Target, Leucine-rich repeat-containing protein 40 from Rhabditida: MSTGVLPFVKGIDFSYNDFSGDRFPVEVEQMTQMTWLKLNHACLERVPDELSRLTNLEHLQMTCNTLSSVHGELSDLPRLRSVIVRHNQIKTSGIPTDIFRMKDLTIIDFSHNTLREVPPNLEYAKCAIVLNLSHNNIENIPNAVFSNLIDLLYLDLSNNKLEMLPPQIRRLTTLQVLRLSNNPLHHFQLKQLPSMKALRVLHMRNTSRTLENIPPTLDDLDNLQDVDFSHNNLPEVPDCLYKLKKLRKLDISHNQVFYLTSYFRCSC

Starting nanobody, numbered sequentially along the chain: QVQLVESGGGLVQAGGSLRLSCAASGSIAGSLIAGWYRQAPGKQRELVAAIFSDGGITYADSVKGRFTLSRDNAKNTVYLQMNSLKPEDTAVYYCNVVIEFAYWGQGTQVTVSS

This is the structural model for those sequences.
Amino acid sequence: MSTGVLPFVKGIDFSYNDFSGDRFPVEVEQMTQMTWLKLNHACLERVPDELSRLTNLEHLQMTCNTLSSVHGELSDLPRLRSVIVRHNQIKTSGIPTDIFRMKDLTIIDFSHNTLREVPPNLEYAKCAIVLNLSHNNIENIPNAVFSNLIDLLYLDLSNNKLEMLPPQIRRLTTLQVLRLSNNPLHHFQLKQLPSMKALRVLHMRNTSRTLENIPPTLDDLDNLQDVDFSHNNLPEVPDCLYKLKKLRKLDISHNQVFYLTSYFRCSC
Amino acid sequence: QVQLVESGGGLVQAGGSLRLSCAASGSIAGSLIAGWYRQAPGKQRELVAAIFSDGGITYADSVKGRFTLSRDNAKNTVYLQMNSLKPEDTAVYYCNVVIEFAYWGQGTQVTVSS
Repeated sequence: MSTGVLPFVKGIDFSYNDFSGDRFPVEVEQMTQMTWLKLNHACLERVPDELSRLTNLEHLQMTCNTLSSVHGELSDLPRLRSVIVRHNQIKTSGIPTDIFRMKDLTIIDFSHNTLREVPPNLEYAKCAIVLNLSHNNIENIPNAVFSNLIDLLYLDLSNNKLEMLPPQIRRLTTLQVLRLSNNPLHHFQLKQLPSMKALRVLHMRNTSRTLENIPPTLDDLDNLQDVDFSHNNLPEVPDCLYKLKKLRKLDISHNQVFYLTSYFRCSC
Repeated sequence: QVQLVESGGGLVQAGGSLRLSCAASGSIAGSLIAGWYRQAPGKQRELVAAIFSDGGITYADSVKGRFTLSRDNAKNTVYLQMNSLKPEDTAVYYCNVVIEFAYWGQGTQVTVSS
């Protein structure tokens, strides 16, 4: 039983307090019973050192601060399942190499930061279900990153500077939702996607799609229900989409489509 | 902040049925993912079934046609109807709901005897 500070409290929402200038309460390090902590809009300039003592912590949220890094001993927290640092100023160099070795890490959200690369150590996050890296400046994804994300259901890489994806993306055979919108993906041919049989949602708004770079084998994705190919200057609906029996939502807006066909085309 | 309470597990003979329930202490209507995982002794956790915010549902290949996932937003409850149970379905079943955090229940044991 903790005898010092709020001894029975299991979680604290400290959001909308001002912890700038190292004002974070040192007494928090005594509150080892806590399982969740929210520090959103808290004027944090760095991750408080006190958090390393919170060995029962499962959920940490630090959105809308001015963090440039997540350095600290967070990788030693044995129960951590969620690290949410959305809307900060985190650079790839500010992410320690061992942070993703937490065995139960399920949610990784570094969206709305200043990453220029996907961190290569993400390959260790084998339990991740949700990975959100949208709204960064990502230009590069290391080849091995997708090889071991066998539980991943949701991947958002939208609003980055990606020109291509590594072929290992085909390994994401459990992935349900892939958001790639607003990337200059002119070197990405989509031929890796037919291996991703679980895929239900494919969003590729403004990704330099042409009929040439959408393979006919995309029709192997039998579970596709929601496709967004808007803002791509496509002259027609790609033939492969007519074969998708579960397709319920198609956004082809802001293209050059003039007609639909009622006949099956043999376009392979 | 959100607590998940599982119920409906237990011992059942092969070929039988169980219905698992996961009651949430708060709203699950805005959840990105809600569903069930299972873990047998000495094995990795695996997804059994999940429903997404867009209403899409996925099932593990091993349970397709036998299990049915549903969600009742008015009751903040996720259900897993498990029919034609096999000894291979024996595991601890965990409810999972992803909103702003990933919330997990404590698990409920399902044991299928032959």

Every structure and binding outcome described here came from computation, and none was measured.

## Step 1: F101G

Following F101G in CDR3, the target was predicted to be bound about as well as by the starting nanobody, which remained the working design. The binder's Phe101 had lain against target Lys38, His59, Gln61 and Ile84, whereas glycine only grazed Ser82, Ile84 and Ile107. The backbone of binder Glu100 gained a hydrogen bond to target Gln61, while that of binder Ala102 lost one to target Ser82. The ring thus appeared dispensable, perhaps because a more flexible loop could compensate for it.

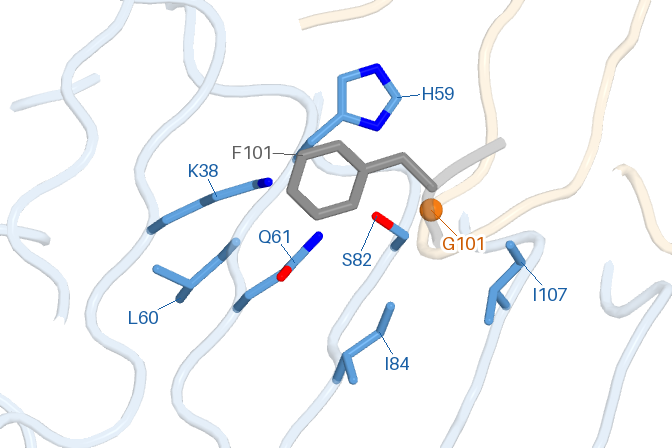
F101G beside target Lys38, His59, Gln61 and Ile84, with the old side chain in gray, the new one in orange and target residues in blue. In every panel, a dashed line is a polar contact in that particular model; the discussion ignores those that don't recur across predictions.

## Step 2: F101I

F101I seemed, in the model, to hurt binding and was set aside. The variant could not be placed reliably on the target, so there were no new contacts to compare with those of Phe101. Since glycine had been tolerated, loss of the ring alone was an unlikely cause. Isoleucine branches close to the backbone and may have restricted the loop without reproducing the flat face of phenylalanine.

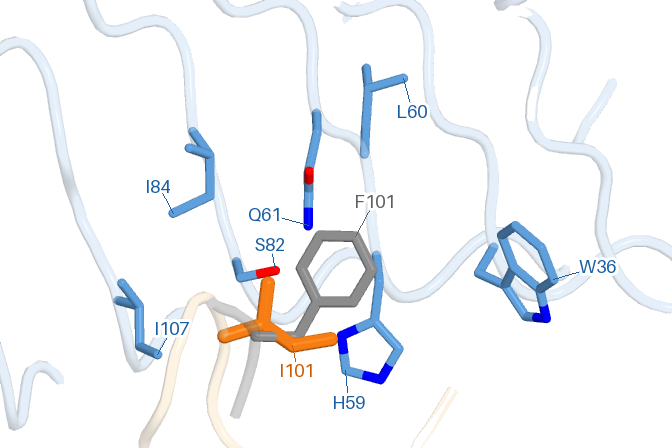
F101I with target His59, Gln61, Ser82 and Ile84.

## Step 3: F101W/A102F

When F101W/A102F was tried, modelled binding dropped sharply, and the pair was discarded. The binder's Ala102 had sat against target Thr106 and Ile107, with its backbone hydrogen-bonded to His59 and Ser82. No dependable pose emerged once both CDR3 residues were enlarged. Crowding of this closely held segment was plausible, although neither substitution could be blamed individually.

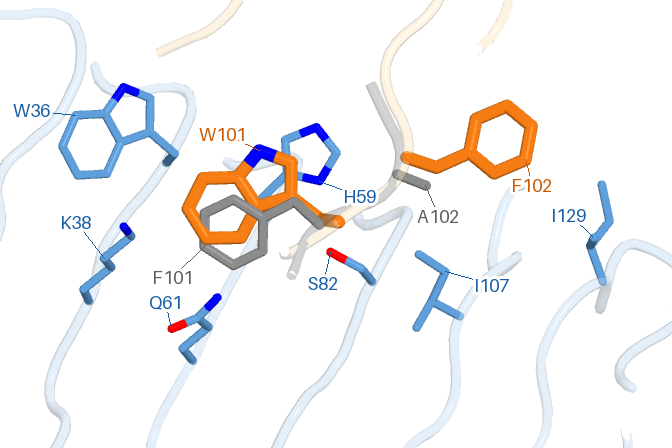
F101W/A102F with target Lys38, His59, Gln61, Ser82 and Ile107.

## Step 4: F52P

With F52P in CDR2, the binder was expected to bind much less tightly, and Phe52 was retained. Its ring had rested on target Leu153, Gln176 and Arg200, and the proline variant had no well-defined position on the target. Proline offers little surface, lacks a backbone NH and constrains the chain, so it may have both removed packing and distorted the start of the loop.

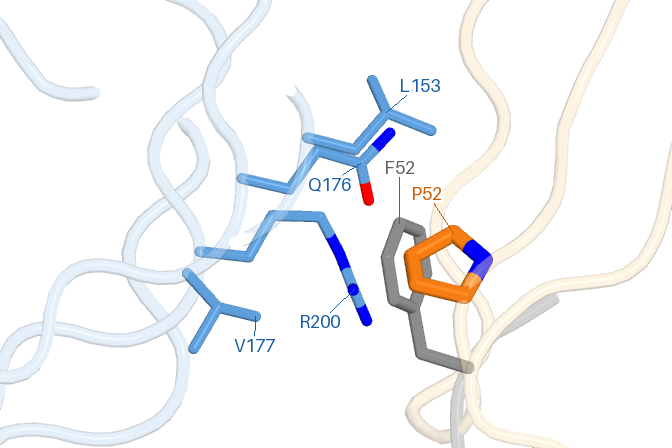
F52P with target Leu153, Gln176, Val177 and Arg200.

## Step 5: T58H

For T58H, also in CDR2, binding was expected to decrease relative to the working design, which stayed unchanged. The binder's Thr58 had both touched target Gln176 and formed a hydrogen bond with it. Histidine can form such bonds too, but its larger ring holds the polar atoms farther from the backbone. That geometry may have been unsuitable, though the variant's pose was too uncertain to show it.

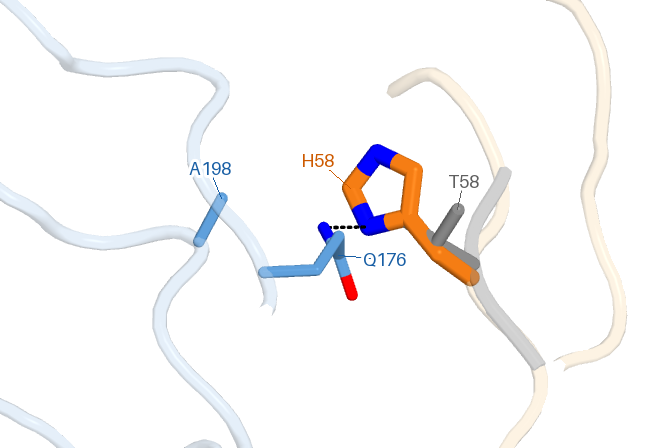
T58H with target Gln176 and Ala198.

## Step 6: S31K/G56S

After S31K/G56S, the binder was predicted to bind far more loosely, and neither substitution was kept. Its Ser31 in CDR1 had made no steady contact, and Gly56 in CDR2 had only brushed target Arg200 and Gln225. These sparse contacts did not explain the loss, and the variant gave no trustworthy pose. Glycine may have permitted a turn that serine strained, but the added lysine could equally have been responsible.

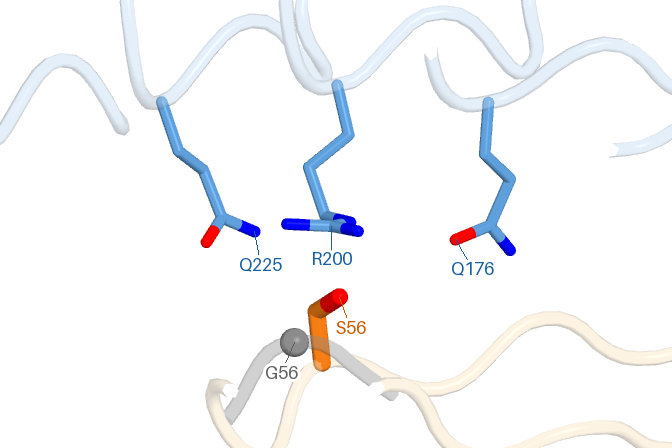
G56S with target Gln176, Arg200 and Gln225.

## Step 7: L32Y/A102G

Following L32Y/A102G, the target was predicted to be bound far worse than by the working design, so the pair was dropped. The binder's Leu32 in CDR1 had packed against target Val130 and Tyr154, and the methyl group of Ala102 had lain by Thr106 and Ile107. The variant's placement was unresolved. Tyrosine added bulk and a hydroxyl at a hydrophobic contact, while glycine removed the methyl and loosened a hydrogen-bonded backbone. Either could have been costly.

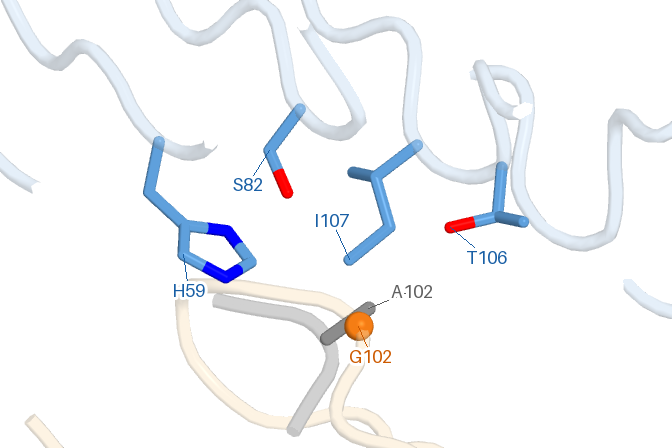
A102G with target His59, Ser82, Thr106 and Ile107.

## Step 8: I33R/E100F

I33R/E100F appeared very harmful to computed binding and was not adopted. The binder's Ile33 in CDR1 had contacted target Leu153, and Glu100 had formed a salt bridge with target Lys38. The pair introduced a charge at a hydrophobic contact and removed one from an ionic contact. Both changes were chemically unpromising, but their effects could not be separated, and no credible complex was obtained.

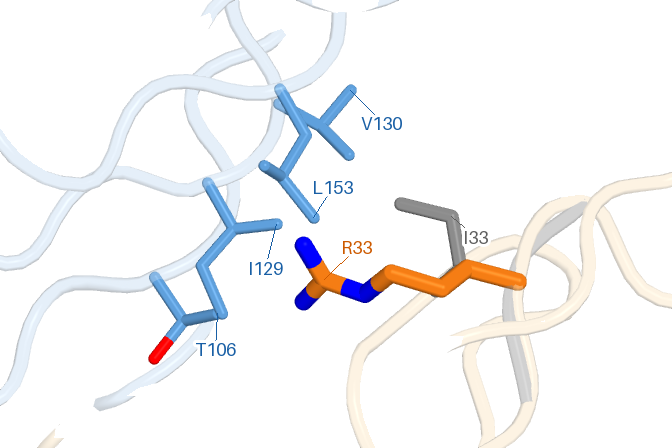
I33R, with the variant laid onto the earlier design's pose, beside target Ile129, Val130 and Leu153.

## Step 9: L32V

When L32V was tried alone, modelled binding fell steeply, and leucine stayed. Valine preserved the hydrophobic character of the binder's Leu32, yet the variant found no settled pose. Being shorter and branched nearer the backbone, it may have failed to reach target Val130 and Tyr154, or it may have reshaped CDR1. Hydrophobicity alone was apparently insufficient here.

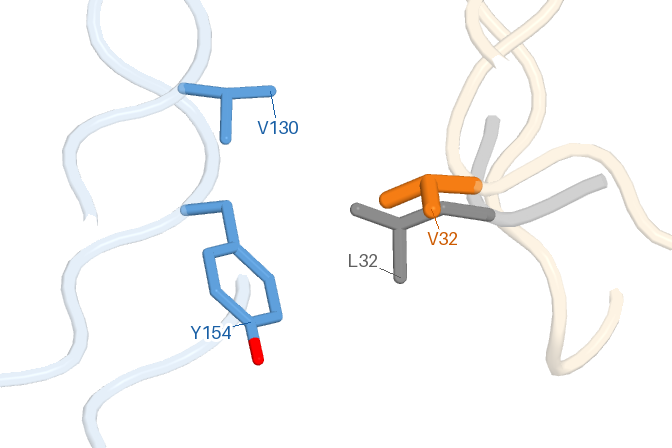
L32V with target Val130 and Tyr154.

## Step 10: G30S/F52W

With G30S/F52W, the binder was expected to bind more tightly, and this variant became the working design. Binder position 30 in CDR1 made no steady contact as either residue. Trp52 kept the phenylalanine's contacts with target Leu153, Gln176 and Arg200, extended to Tyr154 and Val177, and formed a hydrogen bond with Gln176. An indole, with its broad face and NH donor, suits such a mixed hydrophobic and polar patch, although F52W was never tested alone.

The pose also shifted. The binder's Ile57 backbone and Lys64 gained hydrogen bonds to target Gln225 and Asn223, respectively, and its Thr58 came against target Arg200. Binder Leu32 left target Val130 and Tyr154, and binder Tyr37 left target Ile129.

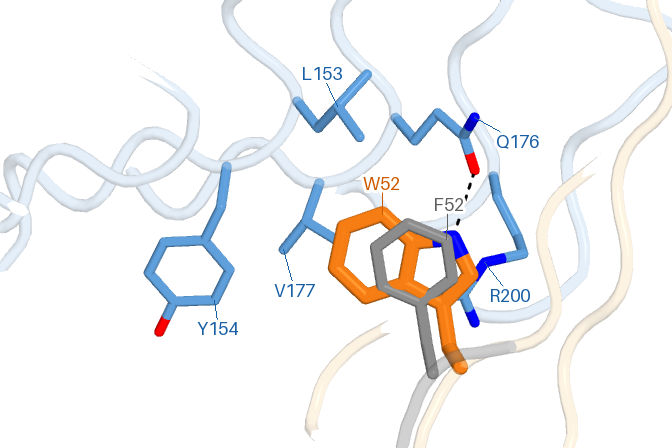
F52W with target Leu153, Tyr154, Gln176, Val177 and Arg200.

## Step 11: S53N/V98I

For S53N/V98I, binding was expected to increase relative to the working design, and both substitutions were carried forward. Binder position 53 in CDR2 had no steady contact before or after. In CDR3, Val98 had touched target Ile129 in the shifted pose, while the longer Ile98 also reached Ile107 and Val130. Better filling of this hydrophobic patch was a reasonable explanation, but a contribution from Asn53 could not be excluded.

In the binder's framework, Gln1 regained its contact with target Trp36, Tyr37 returned to Ile129, and Arg45 hydrogen-bonded to the Cys127 backbone. The recent bonds to target Gln225 and Asn223 disappeared, as did a contact between binder Glu100 and target His59.

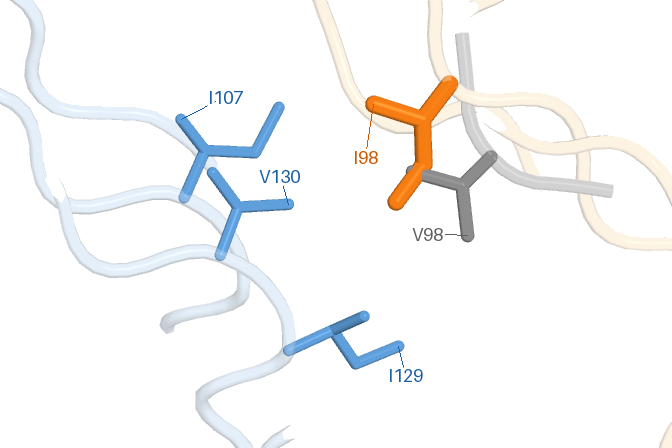
V98I with target Ile107, Ile129 and Val130.

## Step 12: I99S

After I99S in CDR3, the binder was predicted to bind tighter, and the working design took on the serine. Its Ile99 had made no steady contact, and Ser99 only skimmed target Ile107. The neighbours changed more: binder Glu100 recovered its salt bridge with target Lys38, while binder Ile98 withdrew from target Ile129 and Val130. The benefit was probably indirect, with a small polar residue letting the loop present its glutamate more favorably.

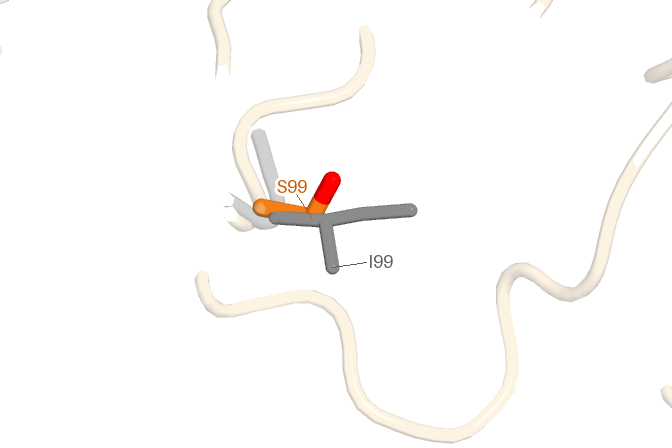
I99S, with no target residue close enough to be drawn.

## Step 13: S99Y

Following S99Y, the target was predicted to be bound worse than by the working design, which kept Ser99. Tyrosine made no lasting contact of its own. Binder Ile98 regained target Ile129, but binder Ile33 lost Leu153, and the Ala102 backbone lost its hydrogen bond to target Ser82. As serine had outperformed both isoleucine and tyrosine, bulk here seemed to disturb neighbouring interactions.

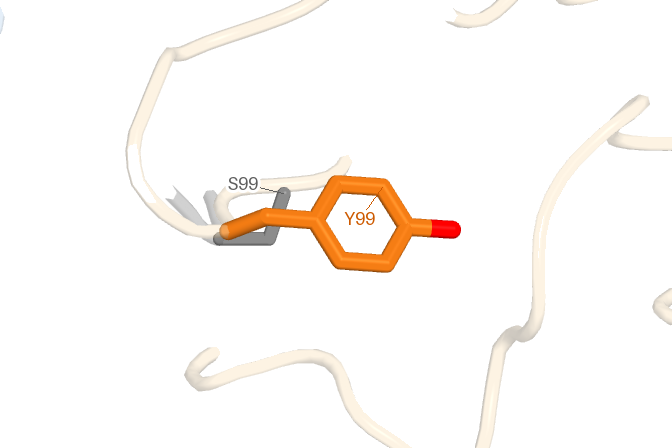
S99Y, with no target residue near enough to be shown.

## Step 14: E100L

E100L seemed to hurt modelled binding severely and was rejected. The binder's salt bridge to target Lys38 vanished, and leucine made only glancing contacts with target Gln61, Ser82, Ile84, Arg86 and Ile107. The hydrogen bond between the binder's Ala102 backbone and target Ser82 was lost as well. This single substitution suggested that hydrophobic surface could not replace the negative charge, consistent with the earlier pair containing E100F.

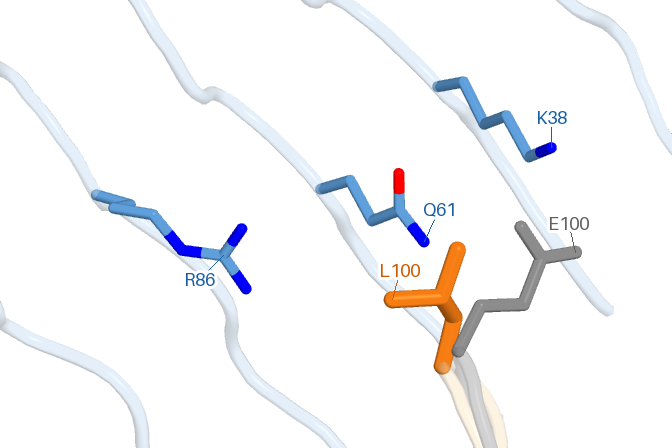
E100L with target Lys38, Gln61 and Arg86.

## What the target wants from a binder

The best design came from step 12 and carried G30S/F52W/S53N/V98I/I99S. It was predicted to bind far better than the starting nanobody, with a confidently modelled interface.

Final sequence: QVQLVESGGGLVQAGGSLRLSCAASGSIASSLIAGWYRQAPGKQRELVAAIWNDGGITYADSVKGRFTLSRDNAKNTVYLQMNSLKPEDTAVYYCNVISEFAYWGQGTQVTVSS

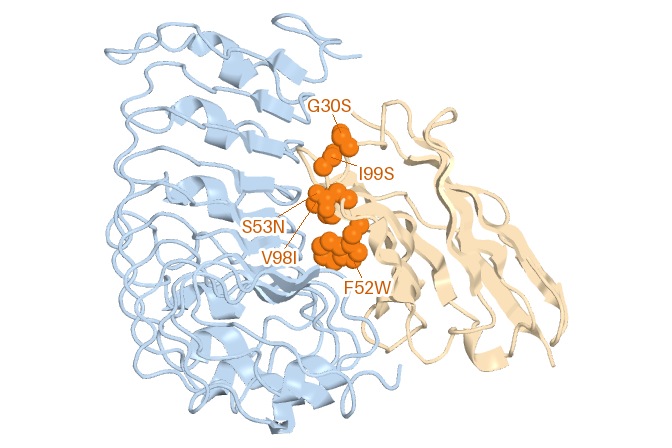
The final complex, with the target in pale blue, the binder in pale orange and the side chains that differ from the start as orange spheres.

The predictions favored a hydrophobic centre bordered by complementary charges. Binder Trp52 supplied a broad aromatic face across target Leu153, Tyr154, Gln176, Val177 and Arg200, with the small, polar Thr58 also bonding to Gln176. Hydrophobic binder side chains covered target Leu153 (Ile33 and Leu47), Ile107 (Ile98 and Ala102) and Ile129 (Tyr37 and Trp104). Salt bridges joined binder Glu100, Asp54 and Arg45 to target Lys38, Arg200 and Asp151, respectively, though only Glu100 was probed by substitution.

In CDR3, the predictions favored a small residue at 99, an acidic one at 100, and phenylalanine or glycine at 101, with Ala102 bonding through its backbone to target Ser82. They disfavored proline at 52, histidine at 58, bulk at 99, leucine at 100, isoleucine at 101, and enlarging 101 and 102 together. Valine at 32 was also disfavored in the starting design, although Leu32 lay outside the final interface.